Designing a nanobody against a UPF0033 domain-containing protein

The target, a UPF0033 domain-containing protein from Gammaproteobacteria: MECDIELDATGLLCPEPVMLLHEKMPDMESGAVLKVRATDPSTTRDIPQFCRFLGHTLLEQHEEDKAFIYFIQKA

The starting nanobody: QVQLVESGGGVVQTGDSLMLSCTVSGHTDSDDIDGWFRQTPRKQREFVAAIYLPFNLRIYGNSVKGRFTVSRDNAKNMVYLRMNSLKPEDTAVYFCAVEGVSPYEEGGEEWVLYWGQGTQVTVSS

The site is mostly helical. Target F53 lies against binder I33, F37, F47, A50, A97 and L113. Nearby, target R45, D46, Q49 and R52 offer charges and hydrogen bonds, while the binder's CDR2 reaches target C14, P15, M19 and H22. Numbering is sequential along each chain rather than by an antibody scheme.

All structures and binding outcomes here are computer predictions, not measurements. Mutations are always in the binder, and each variant is built from and compared with the current lead, initially the starting nanobody. Its mutations carry forward only if it becomes the lead.

Is I59Y's replacement of a branched side chain, as part of I59→Y + A97→I + W111→D, predicted to reduce affinity? Yes, predicted affinity decreases. In the lead, CDR2's I59 rests on target H22, while CDR3's A97 and W111 meet target F53 and R52. Aspartate could in principle pair with arginine, but the variant has no reliable pose to show what any new side chain does.

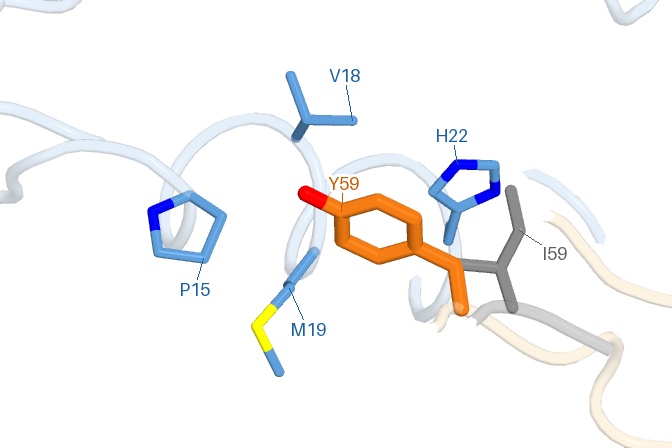
I59→Y near target P15, V18, M19 and H22, with the old side chain gray, the new one orange and target residues blue, as in all close-ups. These views use one predicted model apiece and draw its polar contacts as dashes; the description keeps to bonds found in a majority of the models.

Could I33→L + I59→N + W111→G weaken the modelled interaction? Yes, it likely weakens it. CDR1's I33 lies against target Q49 and F53, and leucine changes its shape. Asparagine and glycine remove nonpolar surface that faced target H22 and R52. That may cost packing, though the variant's placement is too uncertain to tell.

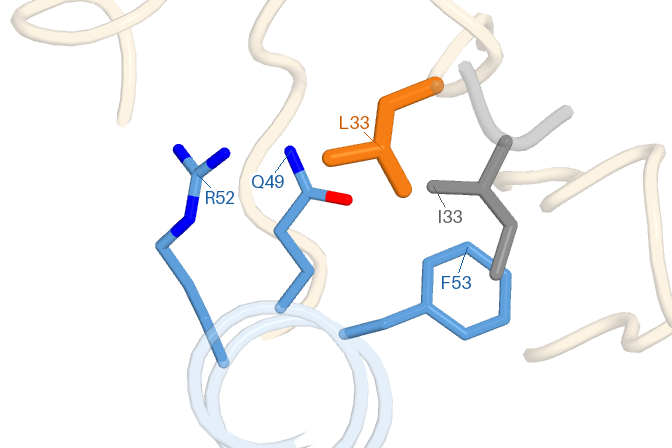
I33→L beside target Q49, R52 and F53.

Is it true that Y52→I + P54→R + F55→Y and the current lead are predicted to bind about equally? No, the variant is predicted to bind far better and becomes the lead. Within CDR2, Y55 keeps phenylalanine's packing on target C14 and P15 and adds packing and a hydrogen bond with target D46. Binder I52 gives up tyrosine's bond to D46 and only grazes target V18 and Q49. Binder R54, replacing a proline with no steady contact, sits near the like charge of target R45. Y55's hydroxyl is a plausible contributor, but the three changes share the result.

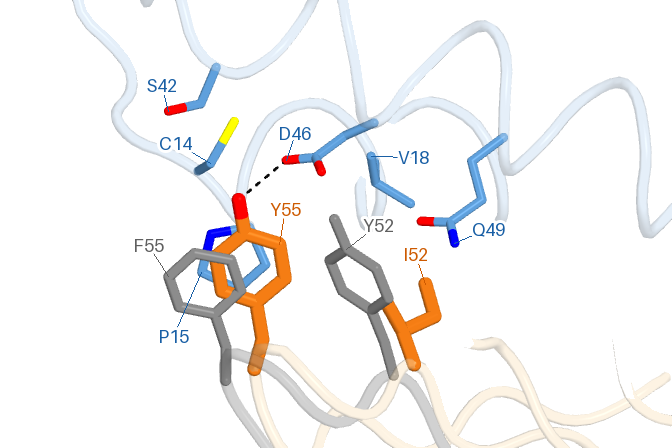
F55→Y and Y52→I among target C14, P15, V18, S42, D46 and Q49.

Does Y55→R + L57→F reduce the computed affinity? Yes, affinity seems to decrease. R55 forms a salt bridge with target D46 and touches C14 and S42, but leaves P15. F57 adds target V18 to leucine's contacts with P15 and M19. An aromatic ring at 55 may suit this proline-bearing loop better than a flexible, charged chain.

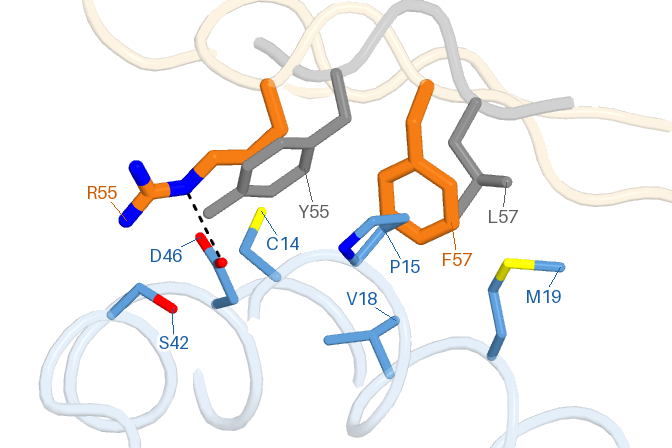
Y55→R and L57→F with target C14, P15, V18, M19, S42 and D46.

Could D31→N + E99→T + L113→I weaken the predicted interaction? Yes, it likely weakens it greatly. In this lead, CDR1's D31 has a salt bridge to target R45; neutral N31 loses it while keeping the packing and a backbone hydrogen bond to target Q49. In CDR3, T99 trades a salt bridge with target R52 for a hydrogen bond to Q49 and packing on Q49 and F53. I113 adds R52 to its F53 contact, and binder W111 gains contacts too. Losing both salt bridges may outweigh these additions.

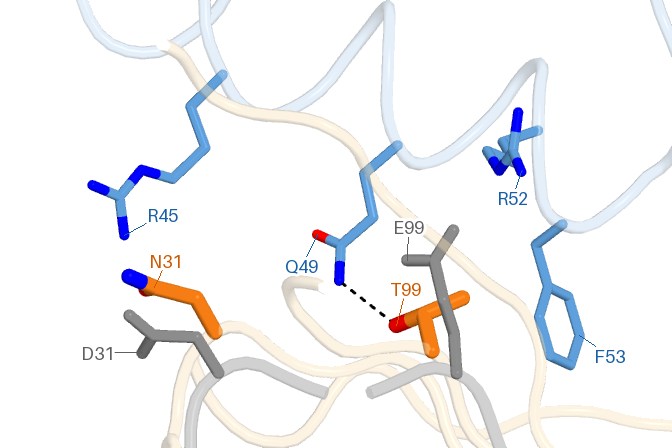
E99→T and D31→N near target R45, Q49, R52 and F53.

Would I33→S + L113→I and the current lead be expected to bind about equally? No, the variant is predicted to bind far worse. S33 still touches target F53 but replaces packing on Q49 with a hydrogen bond, and I113 stays on F53. Although binder R54 and E99 gain contacts, small, polar serine may cover this aromatic patch poorly. The altered branching at 113 could also matter.

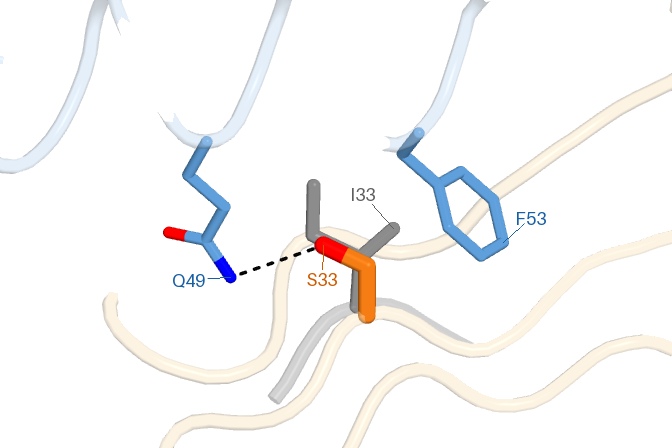
I33→S against target Q49 and F53.

Is D34→R + I59→T expected to reduce affinity? Yes, predicted affinity falls. CDR1 position 34 only brushes target F53 with either charge. T59 gains a hydrogen bond to target H22 but loses isoleucine's contact with target F50. Binder F47 also loses its packing on H22, and binder Y60 its backbone hydrogen bond there, suggesting that this edge of the interface loosens.

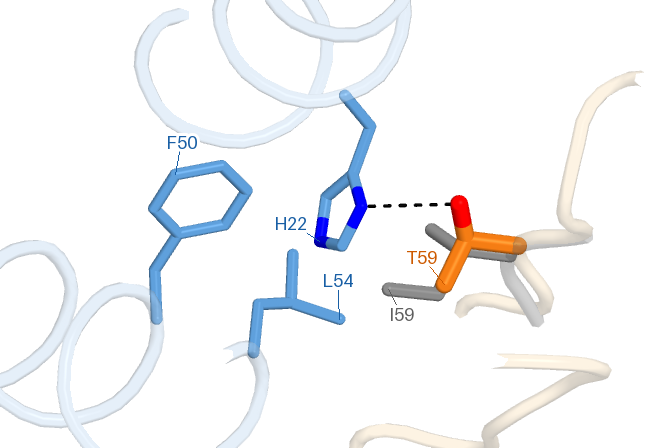
I59→T near target H22, F50 and L54.

Could I33→F + I59→H + E99→W weaken the modelled interaction? Yes, and probably by a lot. Rings replace the isoleucines that meet target Q49, F53, H22 and F50, and the glutamate paired with target R52. Crowding is conceivable, but no dependable pose emerges to confirm it.

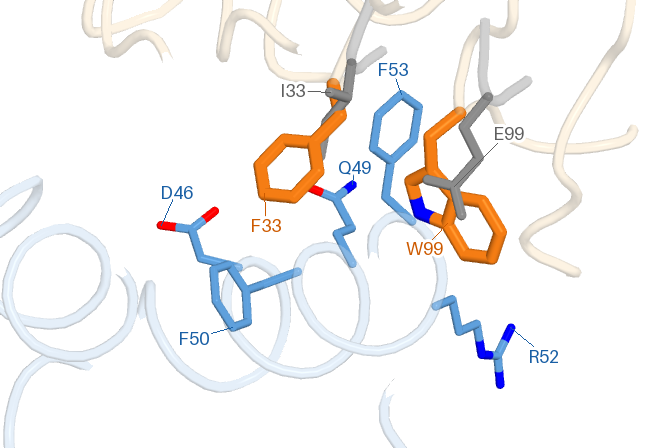
E99→W and I33→F around target D46, Q49, F50, R52 and F53.

Is it true that D31→Q + I33→L + Y55→W and the current lead should bind about equally? No, predicted binding is far worse. L33 keeps isoleucine's partners, and W55 keeps tyrosine's while adding target S42. Q31, however, loses all steady contact, including aspartate's salt bridge to target R45 and backbone bond to Q49. That is the most visible explanation, though it is not tested alone.

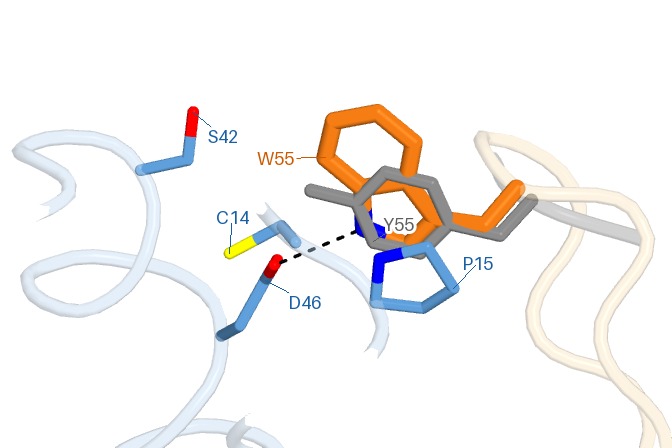
Y55→W beside target C14, P15, S42 and D46.

Does R54→H + E99→S + L113→D reduce the computed affinity? Yes, it seems to drop sharply. Binder H54 avoids the like charge of target R45 but makes no steady contact. S99 gives up the salt bridge to target R52 for a backbone hydrogen bond to Q49 and packing on F53. D113 takes over the salt bridge but abandons F53, and charge may be a poor substitute for leucine's nonpolar cover.

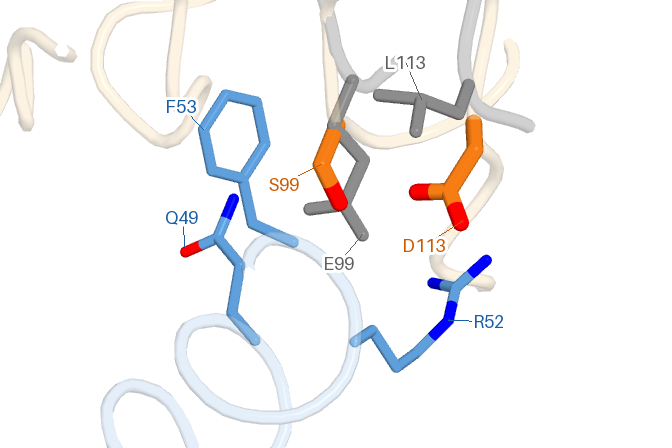
E99→S and L113→D near target Q49, R52 and F53.

Could D31→E + L57→W + E99→Y weaken the predicted interaction? Yes, it likely weakens it substantially. E31 lengthens the acid that paired with target R45, W57 adds bulk where leucine met target P15 and M19, and Y99 removes the charge facing target R52. The binder cannot be placed with confidence, so the cause remains open.

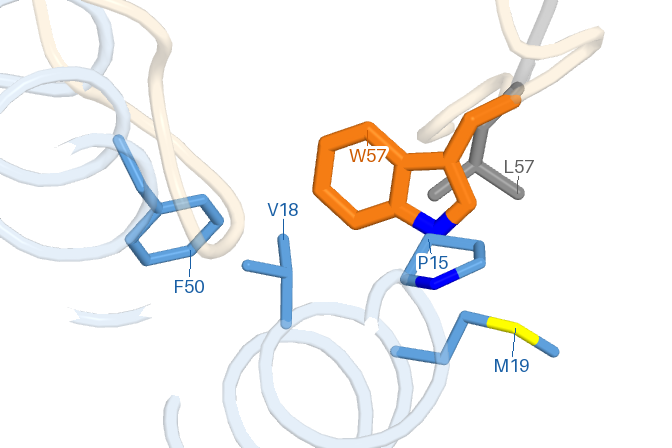
L57→W, laid onto the current lead's pose, with target P15, V18, M19 and F50.

Would D34→E + E99→T and the current lead be expected to bind about equally? No, the variant is predicted to bind better and becomes the lead. E34, like aspartate, hardly touches target F53. T99 loses the salt bridge to target R52, but hydrogen-bonds to Q49 and packs on Q49 and F53, a mixed role suited to its hydroxyl and methyl groups. Binder W111 gains packing on target R45, P48 and Q49. Since E99→T also appears in the unfavorable variant with D31→N and L113→I, those companions now look the likelier problem there.

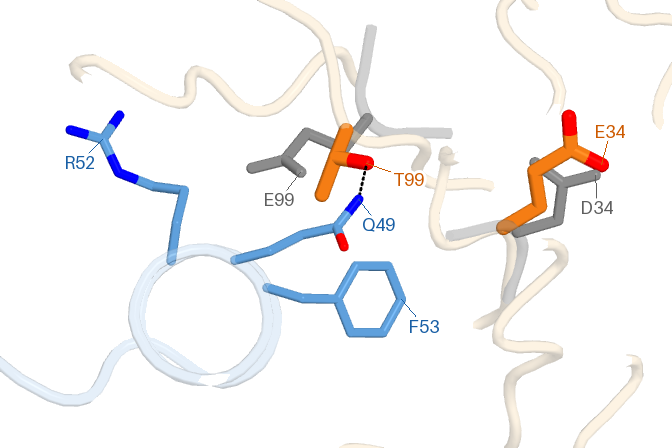
E99→T and D34→E near target Q49, R52 and F53.

Is D32→N + V101→L + S102→E predicted to reduce affinity? No, affinity seems to increase, and this becomes the lead. CDR1's D32, originally paired with target R45, by now only grazes Q49, as does N32. In CDR3, L101 gains a faint touch on R45, and position 102 still has no steady contact. These contacts do not explain the gain.

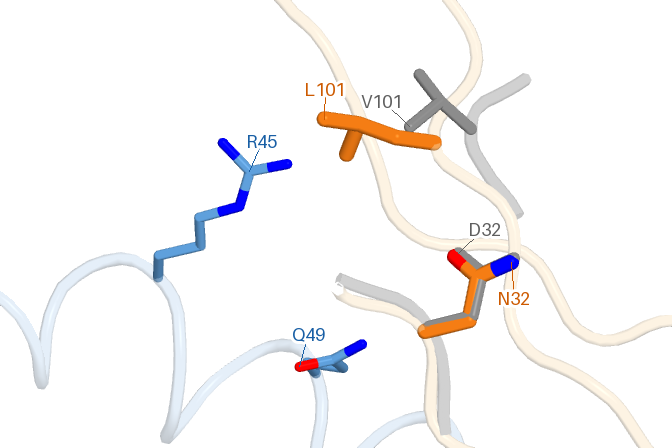
D32→N and V101→L near target R45 and Q49.

Could I33→V + I59→L + L101→S weaken the modelled interaction? Yes, it likely does. V33 retains target Q49 and F53, and L59 meets target F50 as well as H22. S101 loses the faint contact with target R45, and binder T99 stops packing on Q49. A slightly looser fit around Q49 is one possible reason.

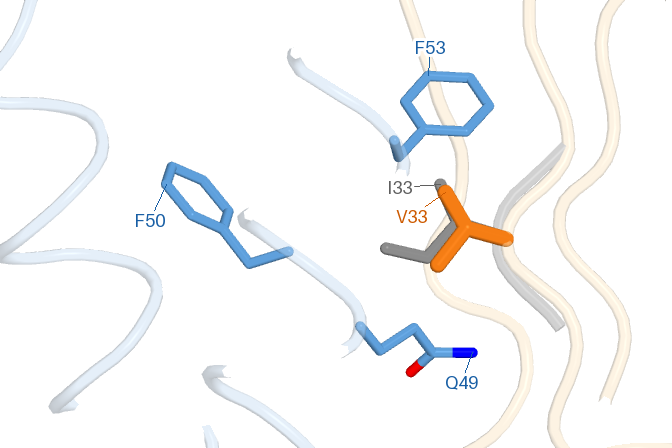
I33→V with target Q49, F50 and F53.

Is it true that G35→R + R54→G and the current lead should bind about equally? No, predicted binding is far worse. A long, charged chain replaces a CDR1 glycine that just brushes target F53. Binder R54, though still near target R45, has a salt bridge to D46 in this lead, which glycine cannot make. Either change could hurt, and there is no trustworthy pose to separate them.

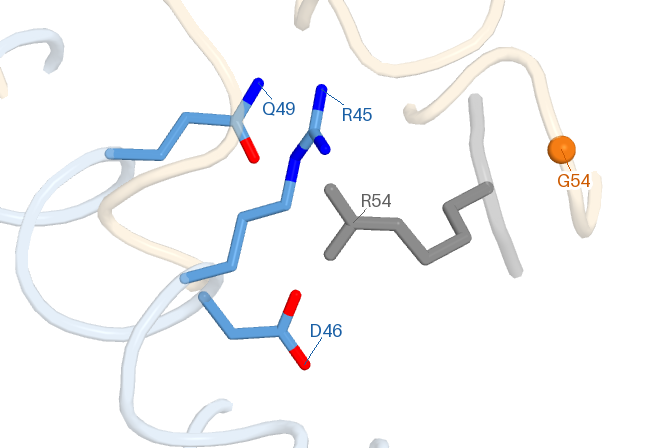
R54→G, laid onto the current lead's pose, with target R45, D46 and Q49.

Does V98→L + V112→F + L113→V reduce the computed affinity? Yes, it seems to fall steeply. Of these CDR3 residues, V98 has no steady contact, V112 skims target R52, and L113 rests on target F53. Shortening 113 or reshaping the loop might disturb that packing, but the variant's pose is too doubtful to say.

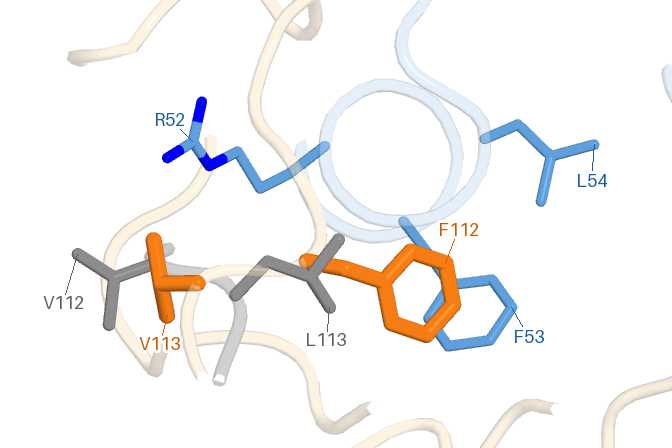
L113→V and V112→F, laid onto the current lead's pose, with target R52, F53 and L54.

Could D31→S + A97→Y + T99→H weaken the predicted interaction? Yes, it likely weakens it greatly. The binder adopts a different pose. S31 leaves target R45 and Q49 and merely grazes M19, while H99 keeps only a trace of threonine's contact with Q49. Y97 packs on target F53 more than alanine did, apparently without making up for the lost polar bonds.

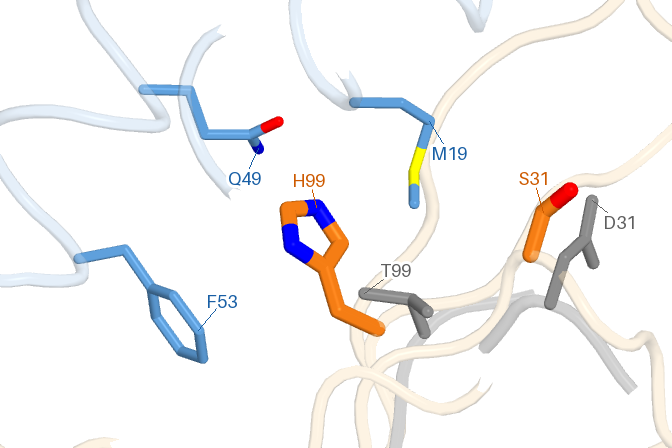
T99→H and D31→S with target M19, Q49 and F53, the old binder laid onto the new pose.

Would N32→W + I33→A + R54→Y and the current lead be expected to bind about equally? No, the variant is predicted to bind far worse. W32 gains a hydrogen bond to target D46 and packing on Q49 and F50, but A33 keeps only F53. Binder Y54 packs on target R45 in place of the D46 salt bridge, and Y55 hydrogen-bonds to R45. Meanwhile, binder D31 loses its salt bridge and backbone bond, and T99 its packing on Q49. The new contacts appear to displace more useful ones.

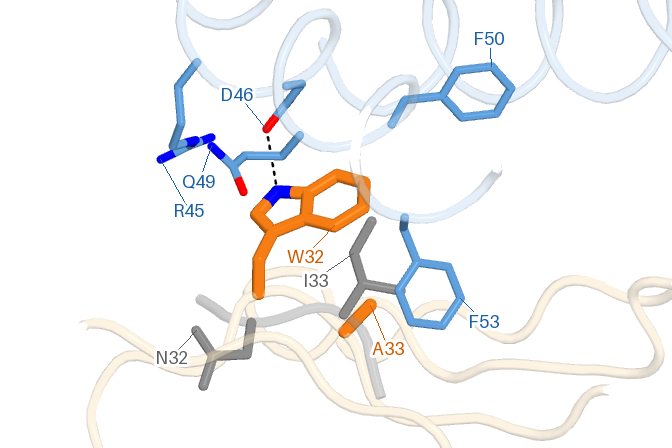
N32→W and I33→A among target R45, D46, Q49, F50 and F53.

The best design carries D32→N + D34→E + Y52→I + P54→R + F55→Y + E99→T + V101→L + S102→E. It has a confidently modelled interface and is predicted to bind far better than the start.

Its sequence: QVQLVESGGGVVQTGDSLMLSCTVSGHTDSDNIEGWFRQTPRKQREFVAAIILRYNLRIYGNSVKGRFTVSRDNAKNMVYLRMNSLKPEDTAVYFCAVTGLEPYEEGGEEWVLYWGQGTQVTVSS

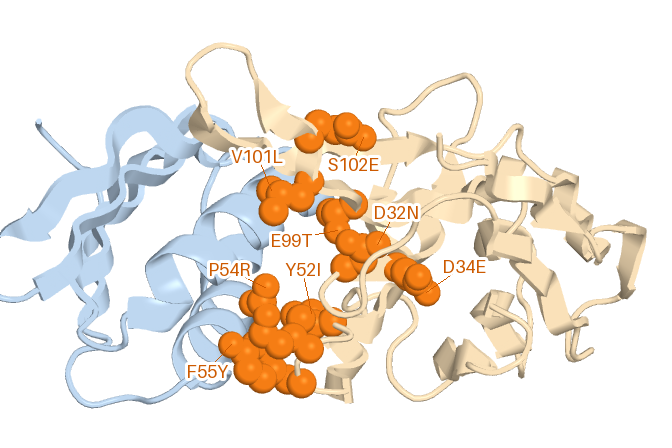
The final complex, with the target pale blue, the binder pale orange and side chains that differ from the start as orange spheres.

What does this target want from a binder? The predictions favor nonpolar cover for target F53 from binder I33, F37, F47, A50 and L113. They favor a short acid at binder 31 for target R45, and a small, partly polar threonine at 99 for target Q49 and F53, with the broad ring of binder W111 across target R45, P48, Q49 and R52. In CDR2, they favor arginine at 54 and tyrosine at 55 for target D46, with the tyrosine also covering target C14 and P15. Aliphatic binder L57 meets target P15 and M19, while binder I59 and the backbone of Y60 hold target H22.

The predictions disfavor variants that replace binder D31, I33, I59 or L113, even conservatively, or put large rings at 57 or 99. Because mutations always come in groups, these are patterns rather than individual verdicts. An added salt bridge or extra packing is no assurance of better predicted binding, especially when established contacts give way.